Editing a nanobody against a DUF4258 protein

Our target is a DUF4258 domain-containing protein from Syntrophomonadaceae, and our binder is a nanobody of 118 residues.

Here is the target: MDILQVIRKLAADGEYEVTSHCLTEMDKDSISLDQIENTILYGNISKRNPKQERYTFKWKTIMCCIEMVRDGNVFYMTVITAGRERR

And here is the starting binder: EVQLVESGGGLVQPGGSLRLSCAASGYTISDLFMGWYRQAPGKGREFVAAINDGGHTLYADSVKGRFTISRDNSKNTVYLQMNSLRAEDTAVYYCAAGLFVRLRSDYWGQGTQVTVSS

Modelled complex:
């Protein structure tokens, strides 16, 4: 299973965390958890940073960045930033 | 470890109000979210509201404008003020503390029943 399939499965299963900073951003931009999940599930990867295991997704006007941490065969996913694109 | 004690559930008529409380003990939770989840009969557990240490909040769309999460740091307690209650709000409400996870099973409370019925 490639890393994108893992990321999307974790999002679909609700198996992820959101940082306090990301919650602040979501509050400010009125972004819901459902919108974050949809962005990961249906959006396109707009940026990859393999060194930091960070992946940025965009769907409609919403972007979010997730970070993956691997510990053996277990993956942990954290949403570290989110926002609305300027129009 | 963090211990969470929920209270304030009960039976209420549609349009009524309830205030849920969650007292946390056993740990300093400075970087942790506090939040509320609920589970209706025959359904999965769903996110209701969360508040961070900076006081920023996140609400499920289904409760936004009707429910208010708040925190009293001096009592290490989180509240959920529920107004304009509807039948679909009927559920067991769970308090959680920790890193925010939408559907994880790492809840720490036993839950408090809220029933909205004529």
């Amino acid at each position: 299973m490639d890393i994108l399939q893992v990321i999307r499965k974790l999002a679909a299963d609700g198996e992820y965390e959101v940082t306090s900073h990301c919650l602040t951003e979501m509050d400010k931009d009125s972004i819901s958890l459902d919108q974050i999940e949809n962005t990961i599930l249906y959006g396109n990867i707009s940026k990859r940073n393999p060194k930091q295991e960070r992946y940025t997704f965009k769907w409609k006007t919403i972007m979010c960045c997730i970070e993956m941490v691997r510990d053996g065969n277990v993956f942990y996913m954290t949403v570290i930033t989110a926002g609305r694109e300027r129009r | 470890e963090v211990q969470l004690v929920e209270s304030g559930g009960g039976l209420v008529q549609p349009g009524g109000s309830l205030r849920l409380s969650c007292a946390a003990s056993g740990y300093t939770i400075s970087d942790l979210f506090m939040g509320w989840y609920r589970q209706a009969p025959g359904k999965g557990r769903e996110f209701v509201a969360a508040i961070n240490d900076g006081g920023h909040t996140l609400y499920a769309d289904s409760v936004k404008g009707r429910f208010t999460i708040s925190r009293d740091n001096s009592k290490n307690t989180v509240y959920l003020q529920m107004n304009s209650l509807r039948a679909e709000d009927t559920a067991v409400y769970y308090c959680a503390a920790g890193l925010f996870v939408r559907l994880r099973s790492d809840y720490w409370g036993q839950g408090t029943q809220v029933t909205v019925s004529s």

Numbering runs sequentially along each chain, without an antibody scheme. The site includes a helical stretch of the target carrying S20, L23, T24, M26 and D27, with L33 nearby. The binder lays CDR2 against it, helped by F33 in CDR1 and F47 in the framework.

Every structure and outcome here is computed, by comparing predicted interfaces, and none is measured. Each candidate is made from the best design so far, which we call the working design.

We begin with T57S in CDR2 and F100Y and R102A in CDR3. The backbone of T57 hydrogen-bonds to target D27, while F100 grazes target E17 and R102 grazes G14 and Y16. When you put these edits into the binder, predicted affinity falls, so we leave them behind. S57 only brushes target L23 and D27, and neither CDR3 replacement makes a steady contact. The lost backbone bond may contribute.

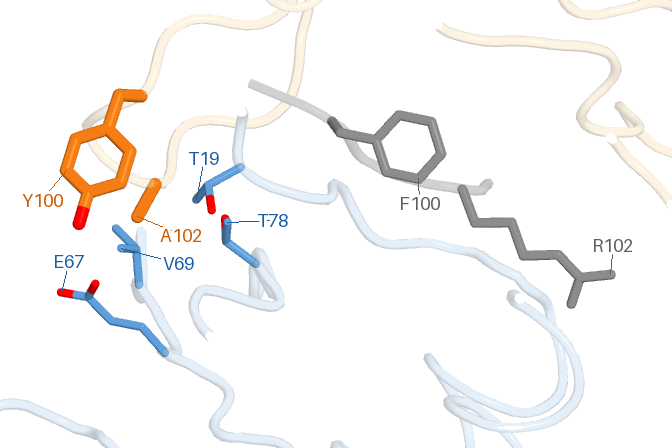
R102A and F100Y near target T19, E67, V69 and T78, with old side chains gray, new ones orange and target residues blue. In every panel, a dashed line is a polar contact in that particular model; the discussion ignores those that don't recur across predictions.

Next, T57I joins the CDR3 edits V101Y and R104V. Of the old residues, only T57 holds the target steadily. For this variant, the predicted strength of binding shrinks sharply. No reliable complex emerges, so contacts cannot tell us why.

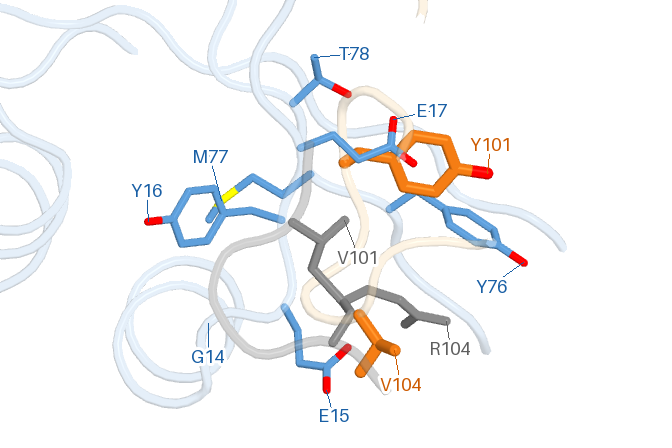
V101Y and R104V, overlaid on the working design's pose, near target Y16, E17 and Y76.

Now take L58R, L103I and R104D. In CDR2, L58 rests on target L23, M26 and L33; the two CDR3 residues have no regular partner. This binder is predicted to underperform the working design badly, and its placement is uncertain. Pushing a charge into a hydrophobic patch is a plausible cost, though that edit is not tested alone.

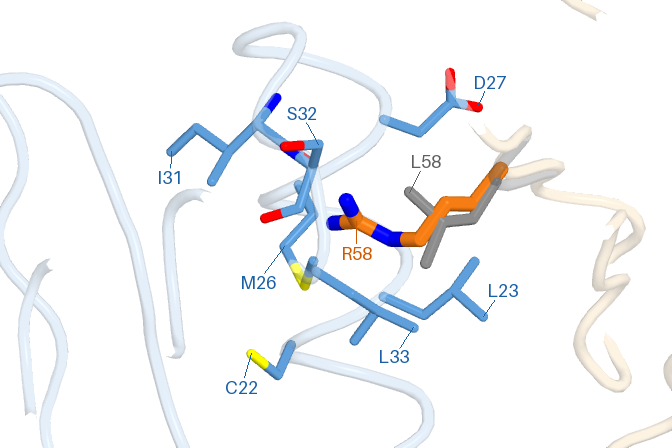
L58R, overlaid on the working design's pose, beside target L23, M26 and L33.

Another candidate combines D53G, T57V and R102N. D53 in CDR2 lightly touches target S20, T57 bonds to D27, and R102 skims G14 and Y16. So, this variant versus the working design: it is predicted to bind far more weakly. Without a dependable pose, the cause stays open.

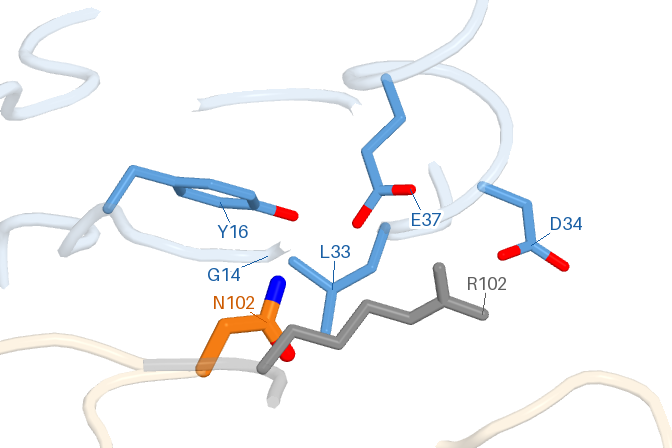
R102N, overlaid on the working design's pose, near target G14, Y16 and E37.

Consider A50I with F100Y and R102Y. A50 in CDR2 just reaches target L23, while F100 and R102 brush the target's loop around Y16. Carrying these edits, the binder forms a modelled interaction much weaker than the working design's, with no settled pose. Position 50 may have little room for a larger side chain.

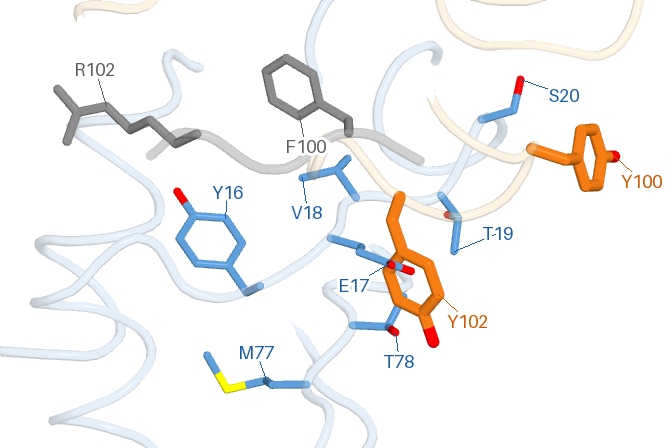
R102Y and F100Y, overlaid on the working design's pose, near target Y16, E17, T19 and T78.

Then we have N52S and L99F. N52 in CDR2 hydrogen-bonds to target T24 and to both the side chain and backbone of S20, and leans on L23. L99 in CDR3 has no stable contact. When you put this pair in, predicted affinity falls steeply, and the binder cannot be placed with confidence. Serine is probably too short to reproduce the amide's network of bonds.

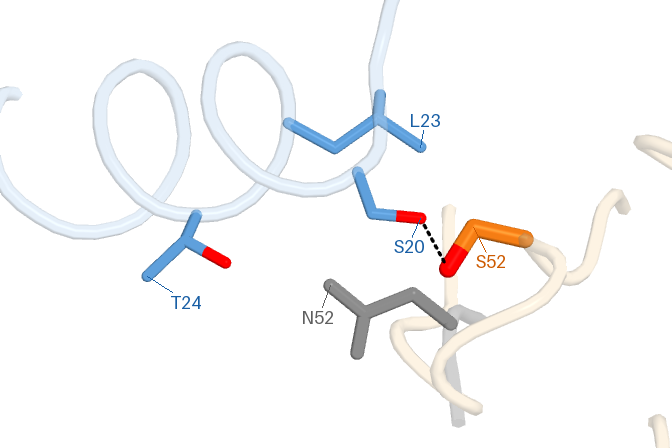
N52S beside target S20, L23 and T24.

F33I, H56S and F100R span all three CDRs. F33 lies against target T19, S20 and L23; H56 lies against T24, D27 and K28 and hydrogen-bonds to D27; F100 grazes E17. For this variant, the predicted strength of binding grows, and it becomes the working design. I33 keeps target S20, S56 keeps T24 and D27, and R100 now packs against E17 and T78. Smaller side chains at the helix may let CDR3 settle closer, but we cannot divide the credit.

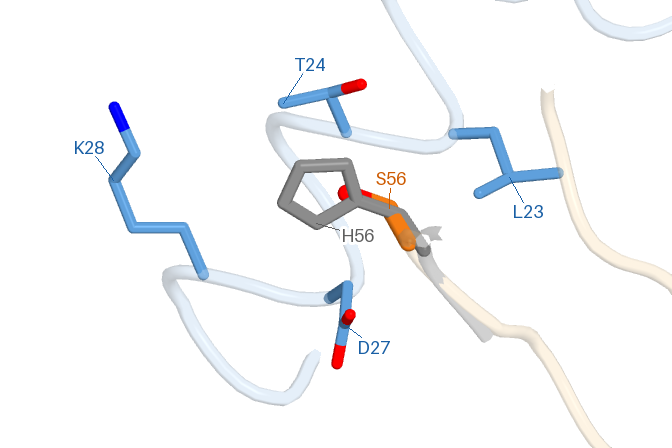
H56S beside target L23, T24, D27 and K28.

From there we try A50W, T57N and R100W. A50 sits at the edge of target L23, T57 bonds to D27, and R100 rests on E17 and T78. In the prediction, this binder falls far short of the working design and finds no convincing pose. Two tryptophans may be more bulk than the interface can accommodate.

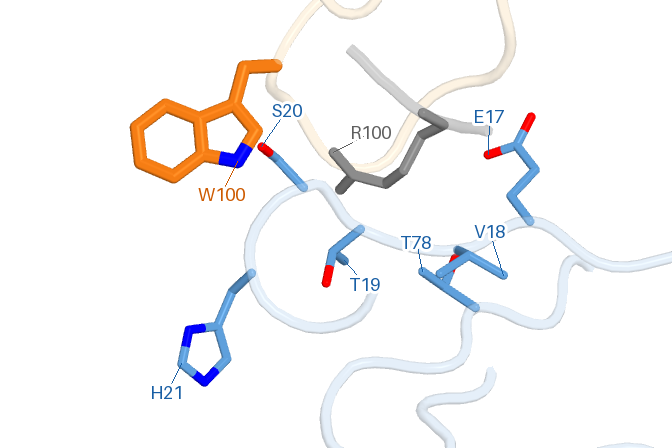
R100W, overlaid on the working design's pose, near target E17, T19 and T78.

D53E and V101L each add a carbon. D53 brushes target S20, and V101 by now pairs backbone to backbone with target V18 while touching V18 and L23. So, this variant versus the working design: it is predicted to bind tighter, and we keep both edits. E53 hydrogen-bonds to target S20, and L101 preserves the backbone pairing. Elsewhere, binder S56 gains a hydrogen bond to target T24, binder R104 gains one to the backbone of D13, and binder L103 meets target L33. The benefit may come from better seating across the interface.

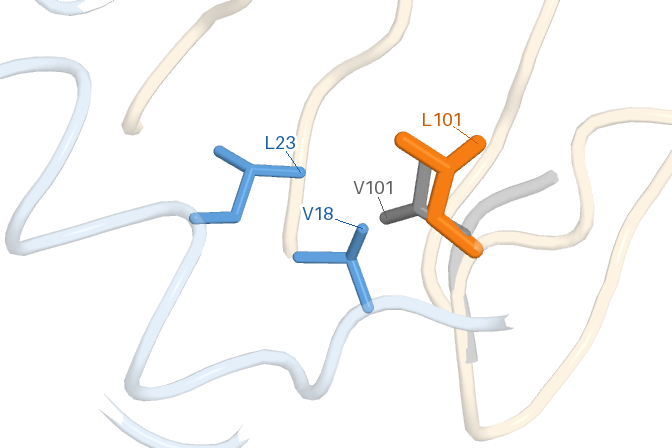
V101L beside target V18 and L23.

Next come L101R and R104K. L101 holds target V18, and R104 has its bond to D13 and a salt bridge to target E15. Carrying these edits, the binder forms a predicted interaction that roughly matches the working design's, and we do not adopt them. The pose shifts. R101 lies on target G14, Y16 and L33 and forms salt bridges with D34 and E37, while K104 keeps E15. Binder L99 takes over the pairing with V18, but binder L58 loses L23 and R100 loses T78. The gains and losses seem to cancel.

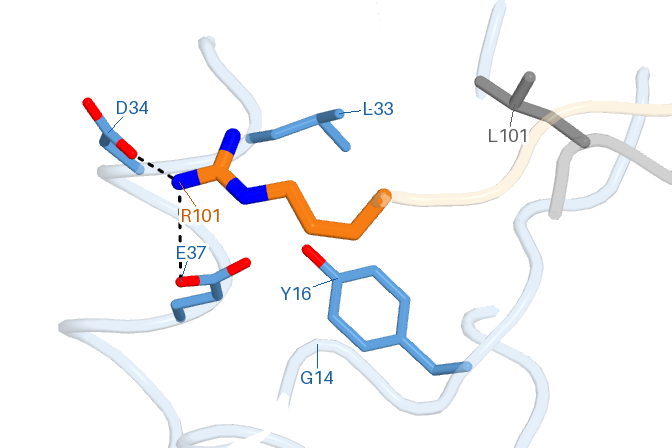
L101R among target G14, Y16, L33, D34 and E37, with the old binder overlaid on the new pose.

Now take I33T, L58F and R100Y. I33 touches target S20, and L58 covers the hydrophobic patch. R100 makes a salt bridge to target E17 and a hydrogen bond to T78. When you put these in, predicted affinity drops a long way, leaving no trustworthy pose. Phenylalanine is hydrophobic too, so if position 58 is responsible, shape may matter as well as polarity.

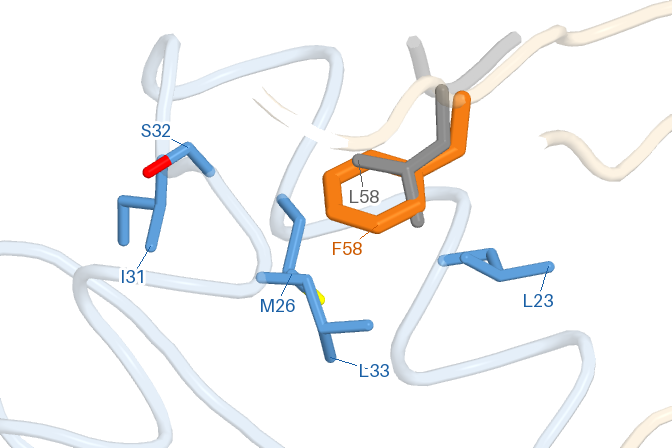
L58F beside target L23, M26 and L33.

T57F and L101Y replace two residues whose backbones bond to the target, at D27 and V18 respectively. For this variant, the computed strength of binding shrinks greatly. F57 merely skims target L23 and D27, and Y101 has no lasting contact. Binder S56, R100 and L103 lose contacts too. The rings probably displace the loops, which is how a side-chain edit can break a backbone bond.

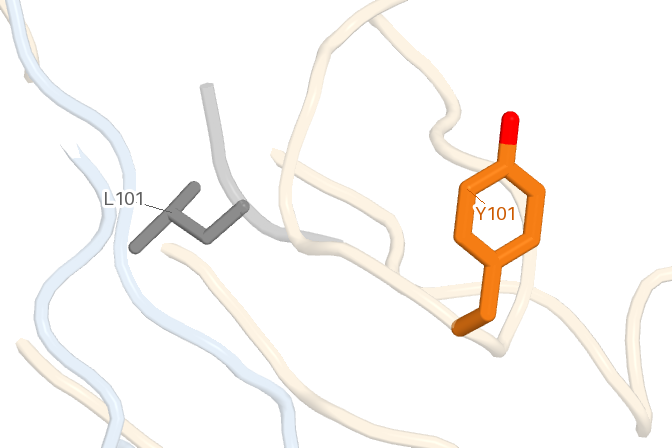
L101Y, with the old binder overlaid on the new pose and no target residue close enough to draw.

R100Y, L103G and S105N all sit in CDR3. R100 engages target E17 and T78, L103 rests on Y16 and L33, and S105 has no steady partner. This binder is predicted to outperform the working design, and takes its place. Y100 spreads over target E17, V18, T19 and T78, G103 grazes E17, and N105 stays free. Binder L101 adds target L23 and L33, binder R102 trades E17 for Y16, and R104 gives up D13. Glycine may let the loop rearrange. Tyrosine at 100 also appears in three losing candidates, so its value may depend on its neighbors.

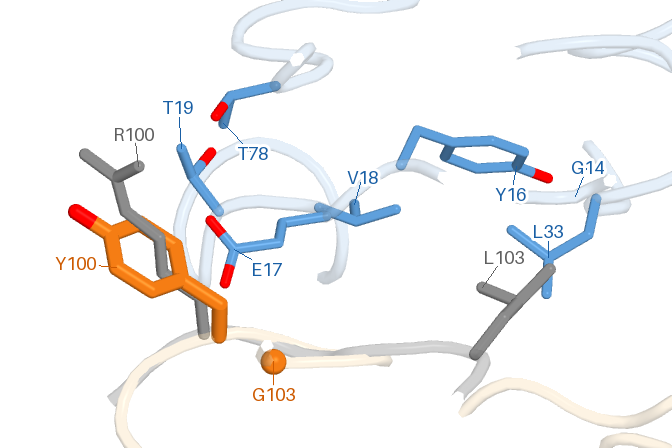
R100Y and L103G near target Y16, E17, V18, T19, L33 and T78.

On that background we try S56L and R102K. S56 hydrogen-bonds to target T24 and touches D27. R102 hydrogen-bonds to target Y16 and forms a salt bridge with E37. So, this variant versus the working design: it is expected to bind much more weakly. L56 still touches the helix but lacks the hydrogen bond, and binder N52 and T57 lose their backbone-mediated bonds. K102 stays on target Y16 and bonds to the backbone of G14, but misses E37. Either a disturbed CDR2 or the lost salt bridge could explain this.

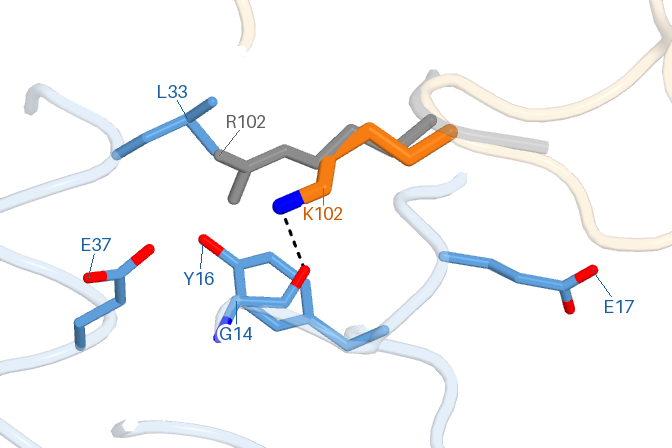
R102K near target G14, Y16 and E37.

Then we have E53D with G98S and L99E in CDR3. E53 hydrogen-bonds to target S20, L99 brushes it, and G98 has no regular contact. Carrying these edits, the binder forms a weaker predicted interaction than the working design. D53 keeps the bond, and S98 and E99 make no steady contact. Target L23 loses binder L101 and gains binder I33. These contacts do not clearly explain the decline.

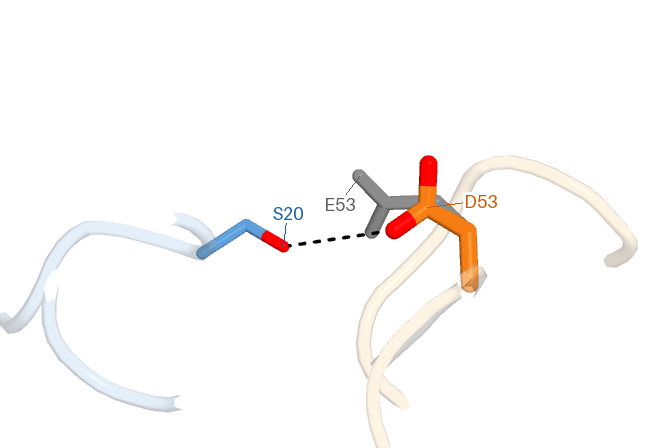
E53D beside target S20.

Consider L58W, L101M and R104M. L58 sits on target M26 and L33, and L101 holds V18, L23 and L33. R104 lies against target Y76 and holds E17 through a backbone hydrogen bond and a salt bridge. When you put these edits in, predicted affinity falls heavily, and no clear pose remains. Crowding at 58 and the lost charge at 104 are both plausible causes.

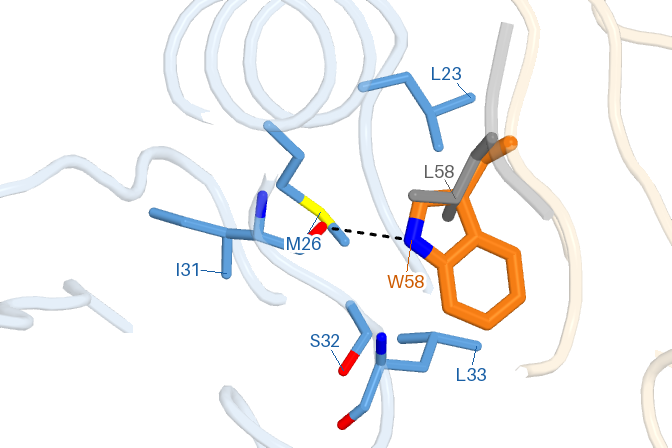
L58W beside target L23, M26 and L33.

The best design overall therefore carries F33I, D53E, H56S, F100Y, V101L, L103G and S105N. It is predicted to bind far better than the start, with a confidently modelled interface.

Here is its sequence: EVQLVESGGGLVQPGGSLRLSCAASGYTISDLIMGWYRQAPGKGREFVAAINEGGSTLYADSVKGRFTISRDNSKNTVYLQMNSLRAEDTAVYYCAAGLYLRGRNDYWGQGTQVTVSS

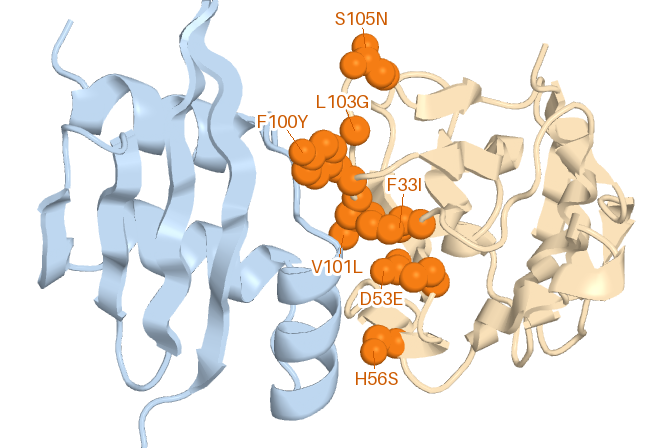
The whole final complex, with the target pale blue, the binder pale orange and side chains that differ from the start as orange spheres.

So what does this target want? Along its helix, the predictions favor polar binder residues: N52 and E53 bonding to target S20, N52 and a small S56 bonding to T24, and T57 presenting its backbone to D27. Binder I33 packs beside them on S20. On the target's hydrophobic patch of L23, M26 and L33, they favor leucines at 58 and 101, supported by framework F47.

In CDR3, they favor a backbone pairing with target V18, and tyrosine at 100 over target T19 and T78 in a loop that also has G103 and N105. They also favor arginines at 102 and 104, facing target E37 and E17.

They disfavor candidates that replace N52, T57 or R102, enlarge A50, put a charge or a ring at 58, or put tyrosine at 101. Because every edit here comes with others, these are inferences about combinations, and each single preference still needs its own test.